The target, a DUF4258 domain-containing protein from the TACK group (possibly one domain of it): MIIFTIHALERIKSRRISKDDVISCIENPDRTLKLNGMLRTVKREDNKVLVVICRKSNSDVIVITAYRSTKKRKYL

The starting binder, a 92-residue minibinder: NNNEGFEYNAVADLLDFLYKIGGGKSIEAGYEFALSILSESERKEFESLMKEIGFTFDYSKAPEIFDSMSDEQLNRLSFLFTIMVLKYEAQQ

The predicted pose of the binder on its target:
Amino acid sequence: MIIFTIHALERIKSRRISKDDVISCIENPDRTLKLNGMLRTVKREDNKVLVVICRKSNSDVIVITAYRSTKKRKYL
Amino acid sequence: NNNEGFEYNAVADLLDFLYKIGGGKSIEAGYEFALSILSESERKEFESLMKEIGFTFDYSKAPEIFDSMSDEQLNRLSFLFTIMVLKYEAQQ
Repeated sequence: MIIFTIHALERIKSRRISKDDVISCIENPDRTLKLNGMLRTVKREDNKVLVVICRKSNSDVIVITAYRSTKKRKYL
Repeated sequence: NNNEGFEYNAVADLLDFLYKIGGGKSIEAGYEFALSILSESERKEFESLMKEIGFTFDYSKAPEIFDSMSDEQLNRLSFLFTIMVLKYEAQQ
């Protein structure tokens, strides 16, 4: 199950990122980095990438934050 | 932070979080609170990383700090930030 922190909800609202876009980035990423239970998933969107930071906890994925970036080389 | 053209990054995201938990009036207060909820080892790692990257409360420096960070430093920030958010929200 994908769960959003209060911080994540506030950030995606202010950054005009839909929950569906975040879920898509988690479920079908172009790149995933795993580090000590933390995940960073990245998905291409036209000339930008969507970056999602989340944590796996048992059967849940907890979204910490998300943002869009033009720095594709840094994330892909 | 309402500028749609602003390039967000992990450093700016940390600043936003610290401002929020500082009651929307003091990043310094948010910083001290974040240190208070971390374990001793987490706090030492966070302080070491902040010193390494030249972290400041000045939003205008966030892009240059982020651009200068290595992948290893970015990974450490993402991990520590995750811990901070989860610990803070567990107390709410």

The site on the target combines a helical stretch bearing His7, Glu10, Arg11 and Arg15, strands bearing Leu35, Met38, Arg55, Ile64 and Tyr67, and a basic patch around Lys71 and Lys74. Every structure and outcome here is computed, and none is measured. Each round mutates the incumbent, the best binder so far.

Problem. Binder Phe17 rests on target His7, and Phe66 on target Lys74 and Tyr75. Glu89 lies against target Thr5 and Ile6 and hydrogen-bonds to the backbone of Ile6 and His7. What do F17H, F66L and E89G do together?

Solution. They are expected to hurt badly, and no reliable complex emerges. Glycine cannot make glutamate's side-chain bonds and tends to loosen helices, but any of the three mutations could be responsible.

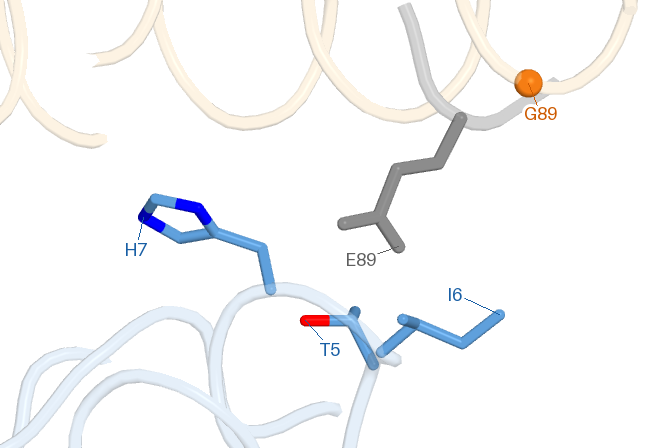
E89G near target Thr5, Ile6 and His7, with the old side chain gray, the new residue orange and the target blue. Each close-up shows one of several predicted models, with close polar atoms joined by dashes; the description keeps to bonds found in a majority of the models.

Problem. Binder Asp13 hydrogen-bonds to target His7 and Thr65 and pairs with Arg15. Asn75 touches target Leu35, and Thr82 meets target Arg55 and Ile64. How do D13Q, N75F and T82L fare?

Solution. The trio is expected to hurt, leaving the binder's placement uncertain. Removing a negative charge beside arginine may contribute, as may the added bulk.

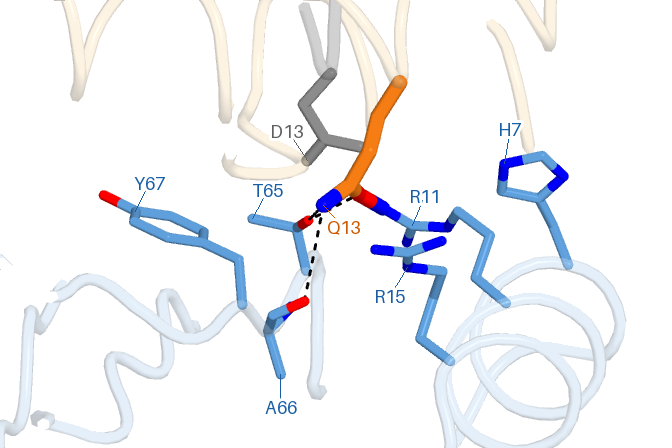
D13Q among target His7, Arg11, Arg15 and Thr65.

Problem. Tyr8, in the binder's opening loop, lies against target Arg15 and Tyr67. What follows from Y8K alone?

Solution. Expect it to hurt severely, with no trustworthy pose. An aromatic ring can stack against both arginine and tyrosine, whereas lysine probably loses that fit and brings like charges together.

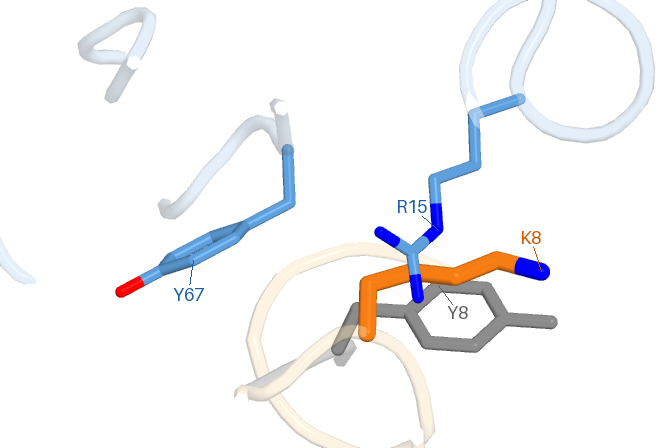
Y8K beside target Arg15 and Tyr67.

Problem. Binder Asn9 grazes target Tyr67, Phe66 covers target Lys74 and Tyr75, and Phe79 touches target Asn36. What about N9L, F66H and F79S?

Solution. A large predicted loss: the set is expected to hurt, and docking becomes unreliable. Two phenylalanines turn polar, possibly costing hydrophobic surface, though neither mutation is isolated.

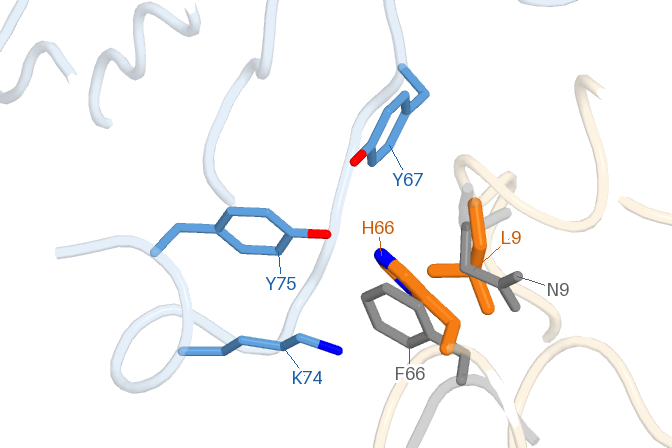
F66H and N9L with target Tyr67, Lys74 and Tyr75.

Problem. Binder Tyr8 meets target Arg15 and Tyr67, Phe81 sits on target His7, Ile64 and Thr65, and Thr82 on target Arg55 and Ile64. Do Y8L, F81T and T82W help or hurt?

Solution. They are expected to hurt greatly and give no dependable arrangement. Two interface rings disappear, and a tryptophan may crowd the space that threonine filled.

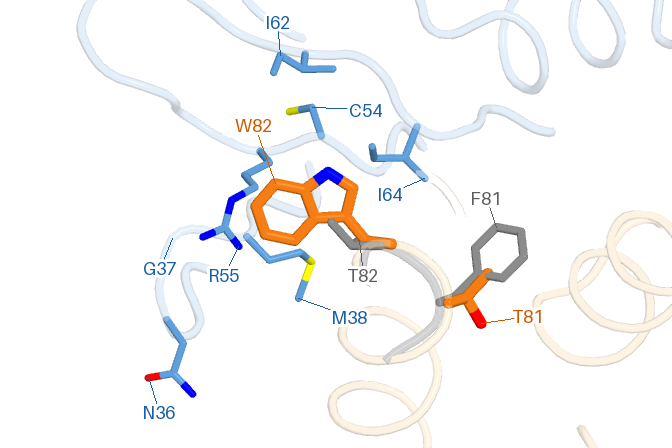
T82W and F81T, laid onto the earlier pose, near target Met38, Arg55 and Ile64.

Problem. Binder Glu7 hydrogen-bonds to target Ser69 and Thr70, Phe66 contacts target Lys74 and Tyr75, and Ser78 touches target Met38. What comes of E7S, F66Y and S78V?

Solution. This combination is expected to hurt sharply, and the model cannot place it with confidence. Serine may be too short for glutamate's hydrogen bonds, but the other mutations remain suspects.

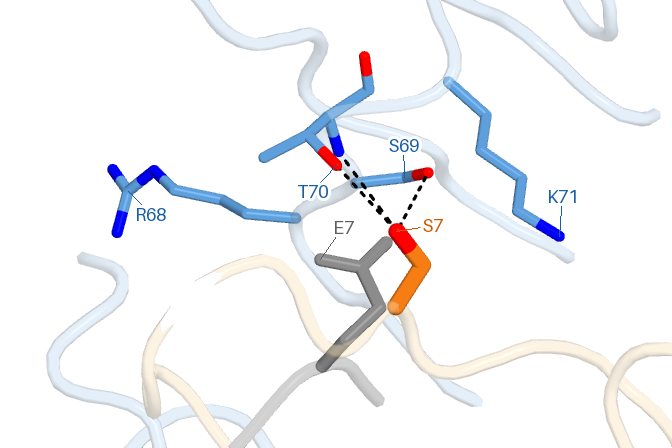
E7S near target Ser69, Thr70 and Lys71.

Problem. In the binder's last helix, Thr82 contacts target Arg55 and Ile64, while Val85 contacts target Thr5, His7 and Ile64. How do T82R and V85A compare?

Solution. The pair is expected to hurt heavily, with no credible complex. Arginine could crowd or repel target Arg55, and alanine could leave a gap over Ile64.

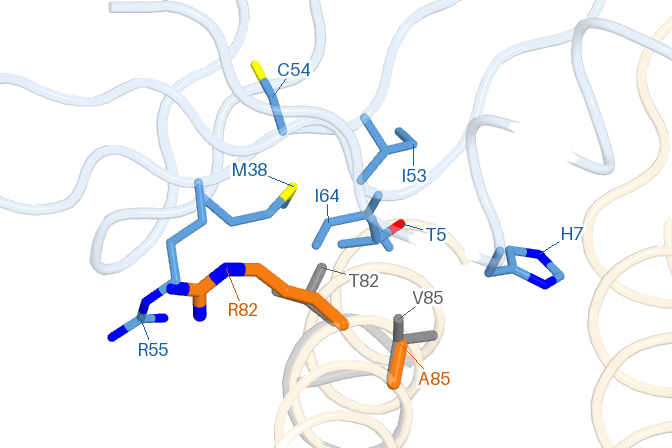
T82R and V85A, laid onto the earlier pose, near target His7, Arg55 and Ile64.

Problem. Binder Phe81 spans target His7, Ile64 and Thr65. What does F81D do by itself?

Solution. It is expected to hurt a great deal, and the pose becomes doubtful. Aspartate probably leaves the patch uncovered and puts a charge against isoleucine. A positively charged target does not welcome acids everywhere.

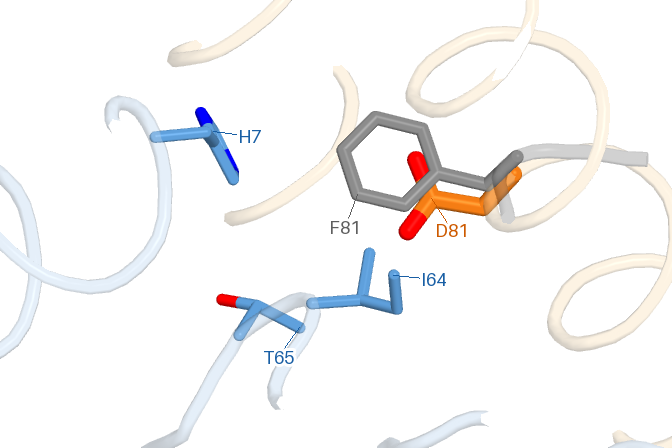
F81D facing target His7, Ile64 and Thr65.

Problem. Phe33, in the binder's second helix, has no lasting contact with the target. What is the effect of F33K?

Solution. It is expected to help, and it enters the incumbent. Lys33 also stays clear of the target, so contacts do not explain the gain. Lysine may simply suit the binder's own fold better.

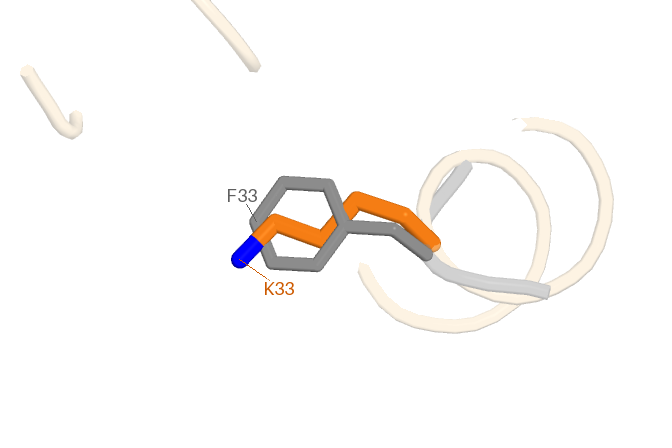
F33K, with no target residue close enough to draw.

Problem. Binder Phe66 lies on target Lys74 and Tyr75, and Phe79 on target Asn36. Where do F66M and F79I lead?

Solution. Both are carried forward, since together they are expected to help. Ile79 meets target Leu35 and Met38, plausibly a better hydrophobic match, while Met66 makes no regular contact. Binder Asp71 gains a salt bridge to target Lys74, although Asp13 leaves target Thr65 and Phe17 leaves target His7. The credit cannot be divided.

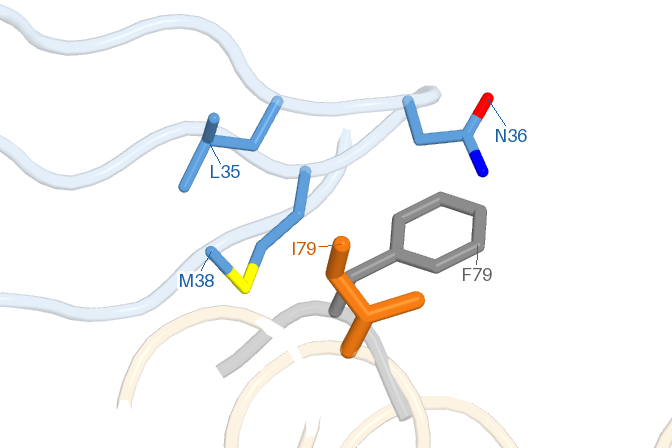
F79I beside target Leu35, Asn36 and Met38.

Problem. Binder Asn3 touches target Arg15, Ile79 touches target Leu35 and Met38, and Leu86 touches target Arg55 and Ile64. What happens with N3Y, I79M and L86Y?

Solution. They are expected to hurt. The binder shifts: Tyr3 disengages, Met79 meets target Arg55, and Tyr86 meets target Thr5 and Ile62. Binder Tyr8 loses target Tyr67 and the Asp71 salt bridge breaks, while Asp13 regains target Thr65. The new contacts seemingly fail to repay those lost.

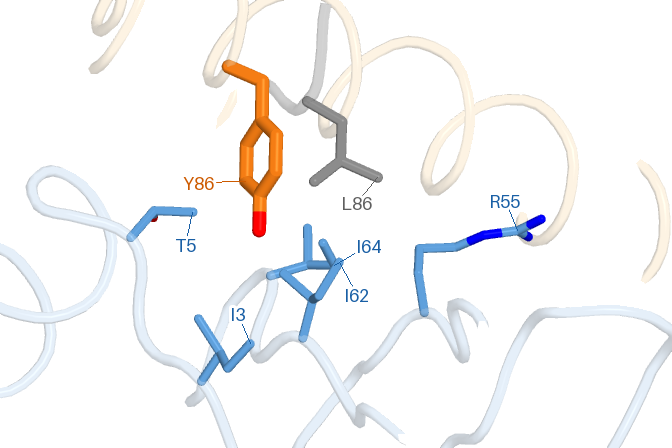
L86Y among target Thr5, Arg55, Ile62 and Ile64.

Problem. Binder Phe6 and Met66 have no consistent target partner, and Ser78 touches target Met38. What do you predict for F6E, M66F and S78A?

Solution. The three are expected to help and join the incumbent. The restored Phe66 lies against target Lys71, Lys74 and Tyr75, with a backbone hydrogen bond to Lys74. Ala78 keeps target Met38, and Glu6 brushes target Lys48. Binder Asp13 gains hydrogen bonds to target His7 and Thr65 but loses its Arg15 salt bridge, and Glu7 gives up some contact. The ring's coverage, alanine's preference for helices and the extra negative charge could each contribute.

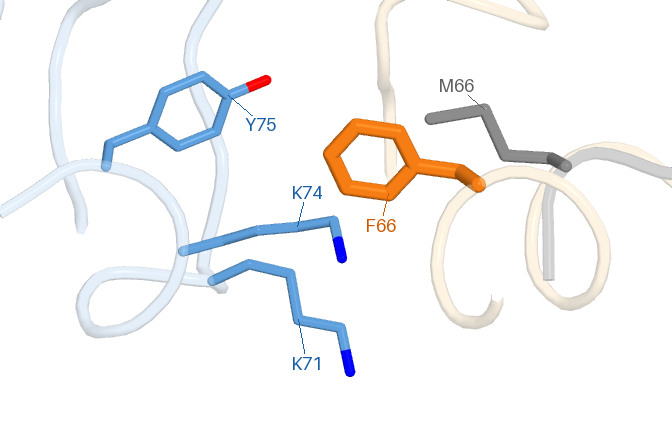
M66F near target Lys71, Lys74 and Tyr75.

Problem. Binder Tyr8 contacts target Arg15 and Tyr67, Phe66 contacts target Lys71, Lys74 and Tyr75, and Asn75 contacts target Leu35. How do Y8P, F66W and N75F perform?

Solution. They are expected to hurt markedly, and no convincing pose survives. Losing the Tyr8 ring fits the earlier results there, though the two enlarged side chains may also interfere.

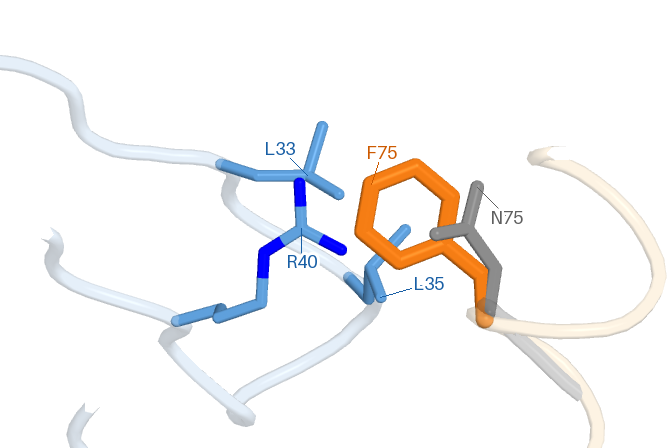
N75F, laid onto the earlier pose, near target Leu33, Leu35 and Arg40.

Problem. Gly5, in the binder's opening loop, holds no steady contact with the target. What does G5N change?

Solution. It is expected to hurt. Asn5 just skims target Lys48, and binder Glu7 regains a hydrogen bond to the backbone of target Thr70. These contacts do not account for the loss.

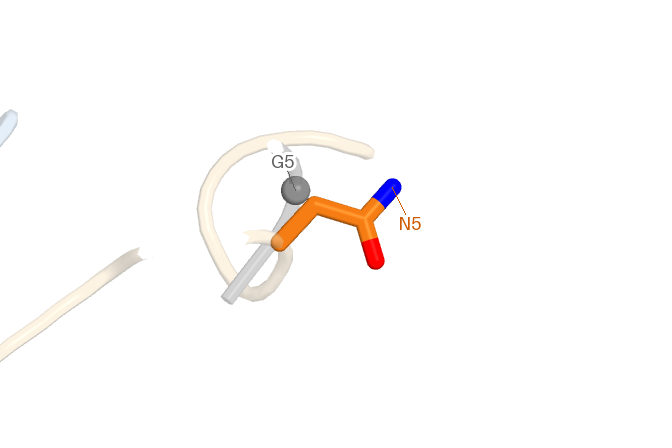
G5N, with no target residue near enough to show.

Problem. Binder Gly5, Glu45 and Tyr59 all lack regular target contacts. What if G5N comes with E45D and Y59K?

Solution. This set is expected to help, and it becomes the incumbent. None of the new residues engages the target steadily. Binder Glu7 gains contact with target Thr70, while Asp16 loses packing against target Arg11 and Phe66 loses its backbone bond. Since G5N alone hurt, the gain presumably depends on one or both of its companions, acting indirectly.

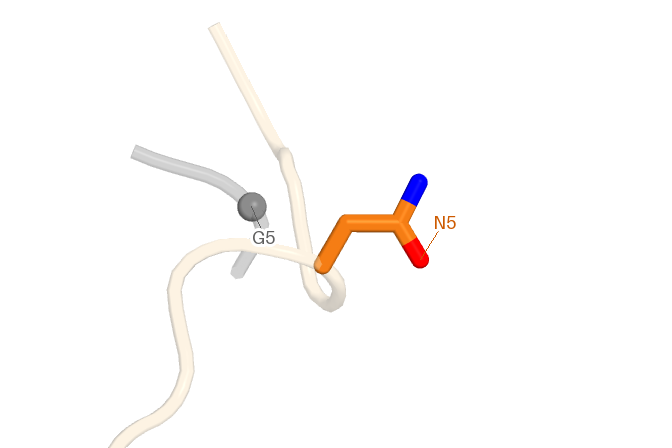
G5N, with the old binder laid onto the new pose and no target residue close enough to draw.

Problem. Binder Ser48 and Met84 have no stable target contacts. Glu89 touches target Thr5 and Ile6 and bonds to the backbone of Ile6 and His7. What results from S48A, M84V and E89L?

Solution. The mutations are expected to hurt substantially. Ala48 and Val84 stay uninvolved, and Leu89 keeps only target Thr5. Binder Asp13 regains its salt bridge to target Arg15, but Glu6, Glu7 and Tyr8 each lose contact. Glutamate probably caps the exposed backbone at the start of the target's helix, which neither leucine nor glycine can do.

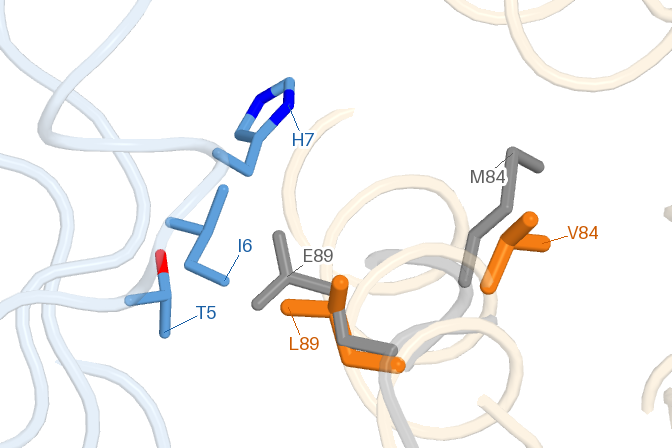
E89L and M84V, with target Thr5, Ile6 and His7.

Problem. Binder Met69 makes a backbone hydrogen bond to target Lys74, while Asn75 and Ile79 touch target Leu35. What do M69W, N75W and I79L bring?

Solution. They are expected to hurt considerably. Trp75 spreads over target Leu35, Met38, Leu39 and Arg40, Leu79 meets Met38, and Trp69 disengages. Binder Glu7 and Asp13 gain salt bridges, but the opening loop loses hydrogen bonds to target Arg15 and Thr70. The added bulk may disturb the fit elsewhere, so wider contact need not mean better predicted binding.

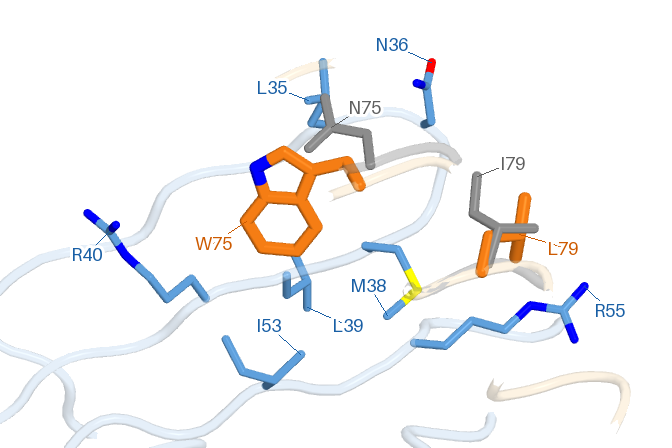
N75W and I79L, with the old binder laid onto the new pose, near target Leu35, Met38 and Arg40.

Problem. Binder Asp16 pairs with target Arg11, Phe81 covers target His7, Ile64 and Thr65, and Leu86 meets target Arg55 and Ile64. What of D16E, F81S and L86E?

Solution. Expect these to hurt badly, with no reliable placement. Two hydrophobic neighbors of target Ile64 turn polar, a likely cause given F81D.

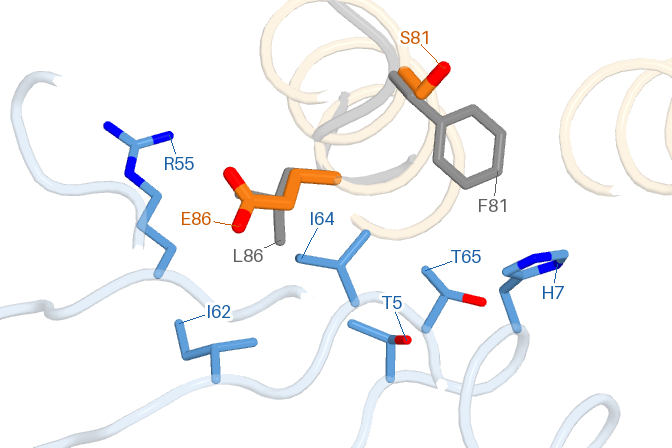
L86E and F81S, laid onto the earlier pose, near target His7, Arg55 and Ile64.

The best design is the incumbent from round 15, carrying G5N, F6E, F33K, E45D, Y59K, S78A and F79I, with Phe66 restored. Its interface is confidently modelled, and its predicted binding is far better than the start's.

Its sequence: NNNENEEYNAVADLLDFLYKIGGGKSIEAGYEKALSILSESERKDFESLMKEIGFTFDKSKAPEIFDSMSDEQLNRLAILFTIMVLKYEAQQ

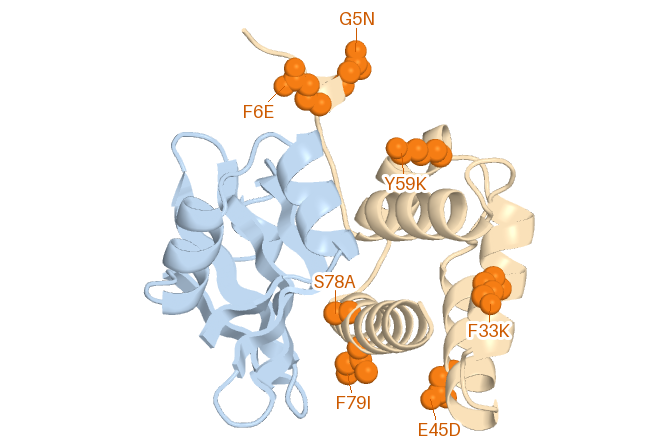
The final complex, with the target pale blue, the binder pale orange and side chains that differ from the start as orange spheres.

The predictions favor a binder with two aromatic anchors: Phe81 over target His7, Ile64 and Thr65, and Tyr8 against target Arg15 and Tyr67. Single mutations support both, and charged replacements fare very poorly.

The remaining preferences rest on combined mutations and modelled contacts, so they are less certain. Around target Ile64, they favor the modestly sized Thr82, Val85 and Leu86. Target Leu35 and Met38 suit a small Ala78 and a branched Ile79. Phe66 covers the target's Lys71, Lys74 and Tyr75, although a design with methionine there also advanced. Acidic side chains belong where they find polar partners: Glu7 at target Ser69 and Thr70, Asp13 at His7 and Thr65, Asp16 at Arg11, and Glu89 at the backbone of Ile6 and His7.

The predictions argue against polar replacements at binder position 81, bulky ones at 75 and 82, and stripping the acid from 89. They also favor exploring positions away from the interface, where F33K helps without touching the target.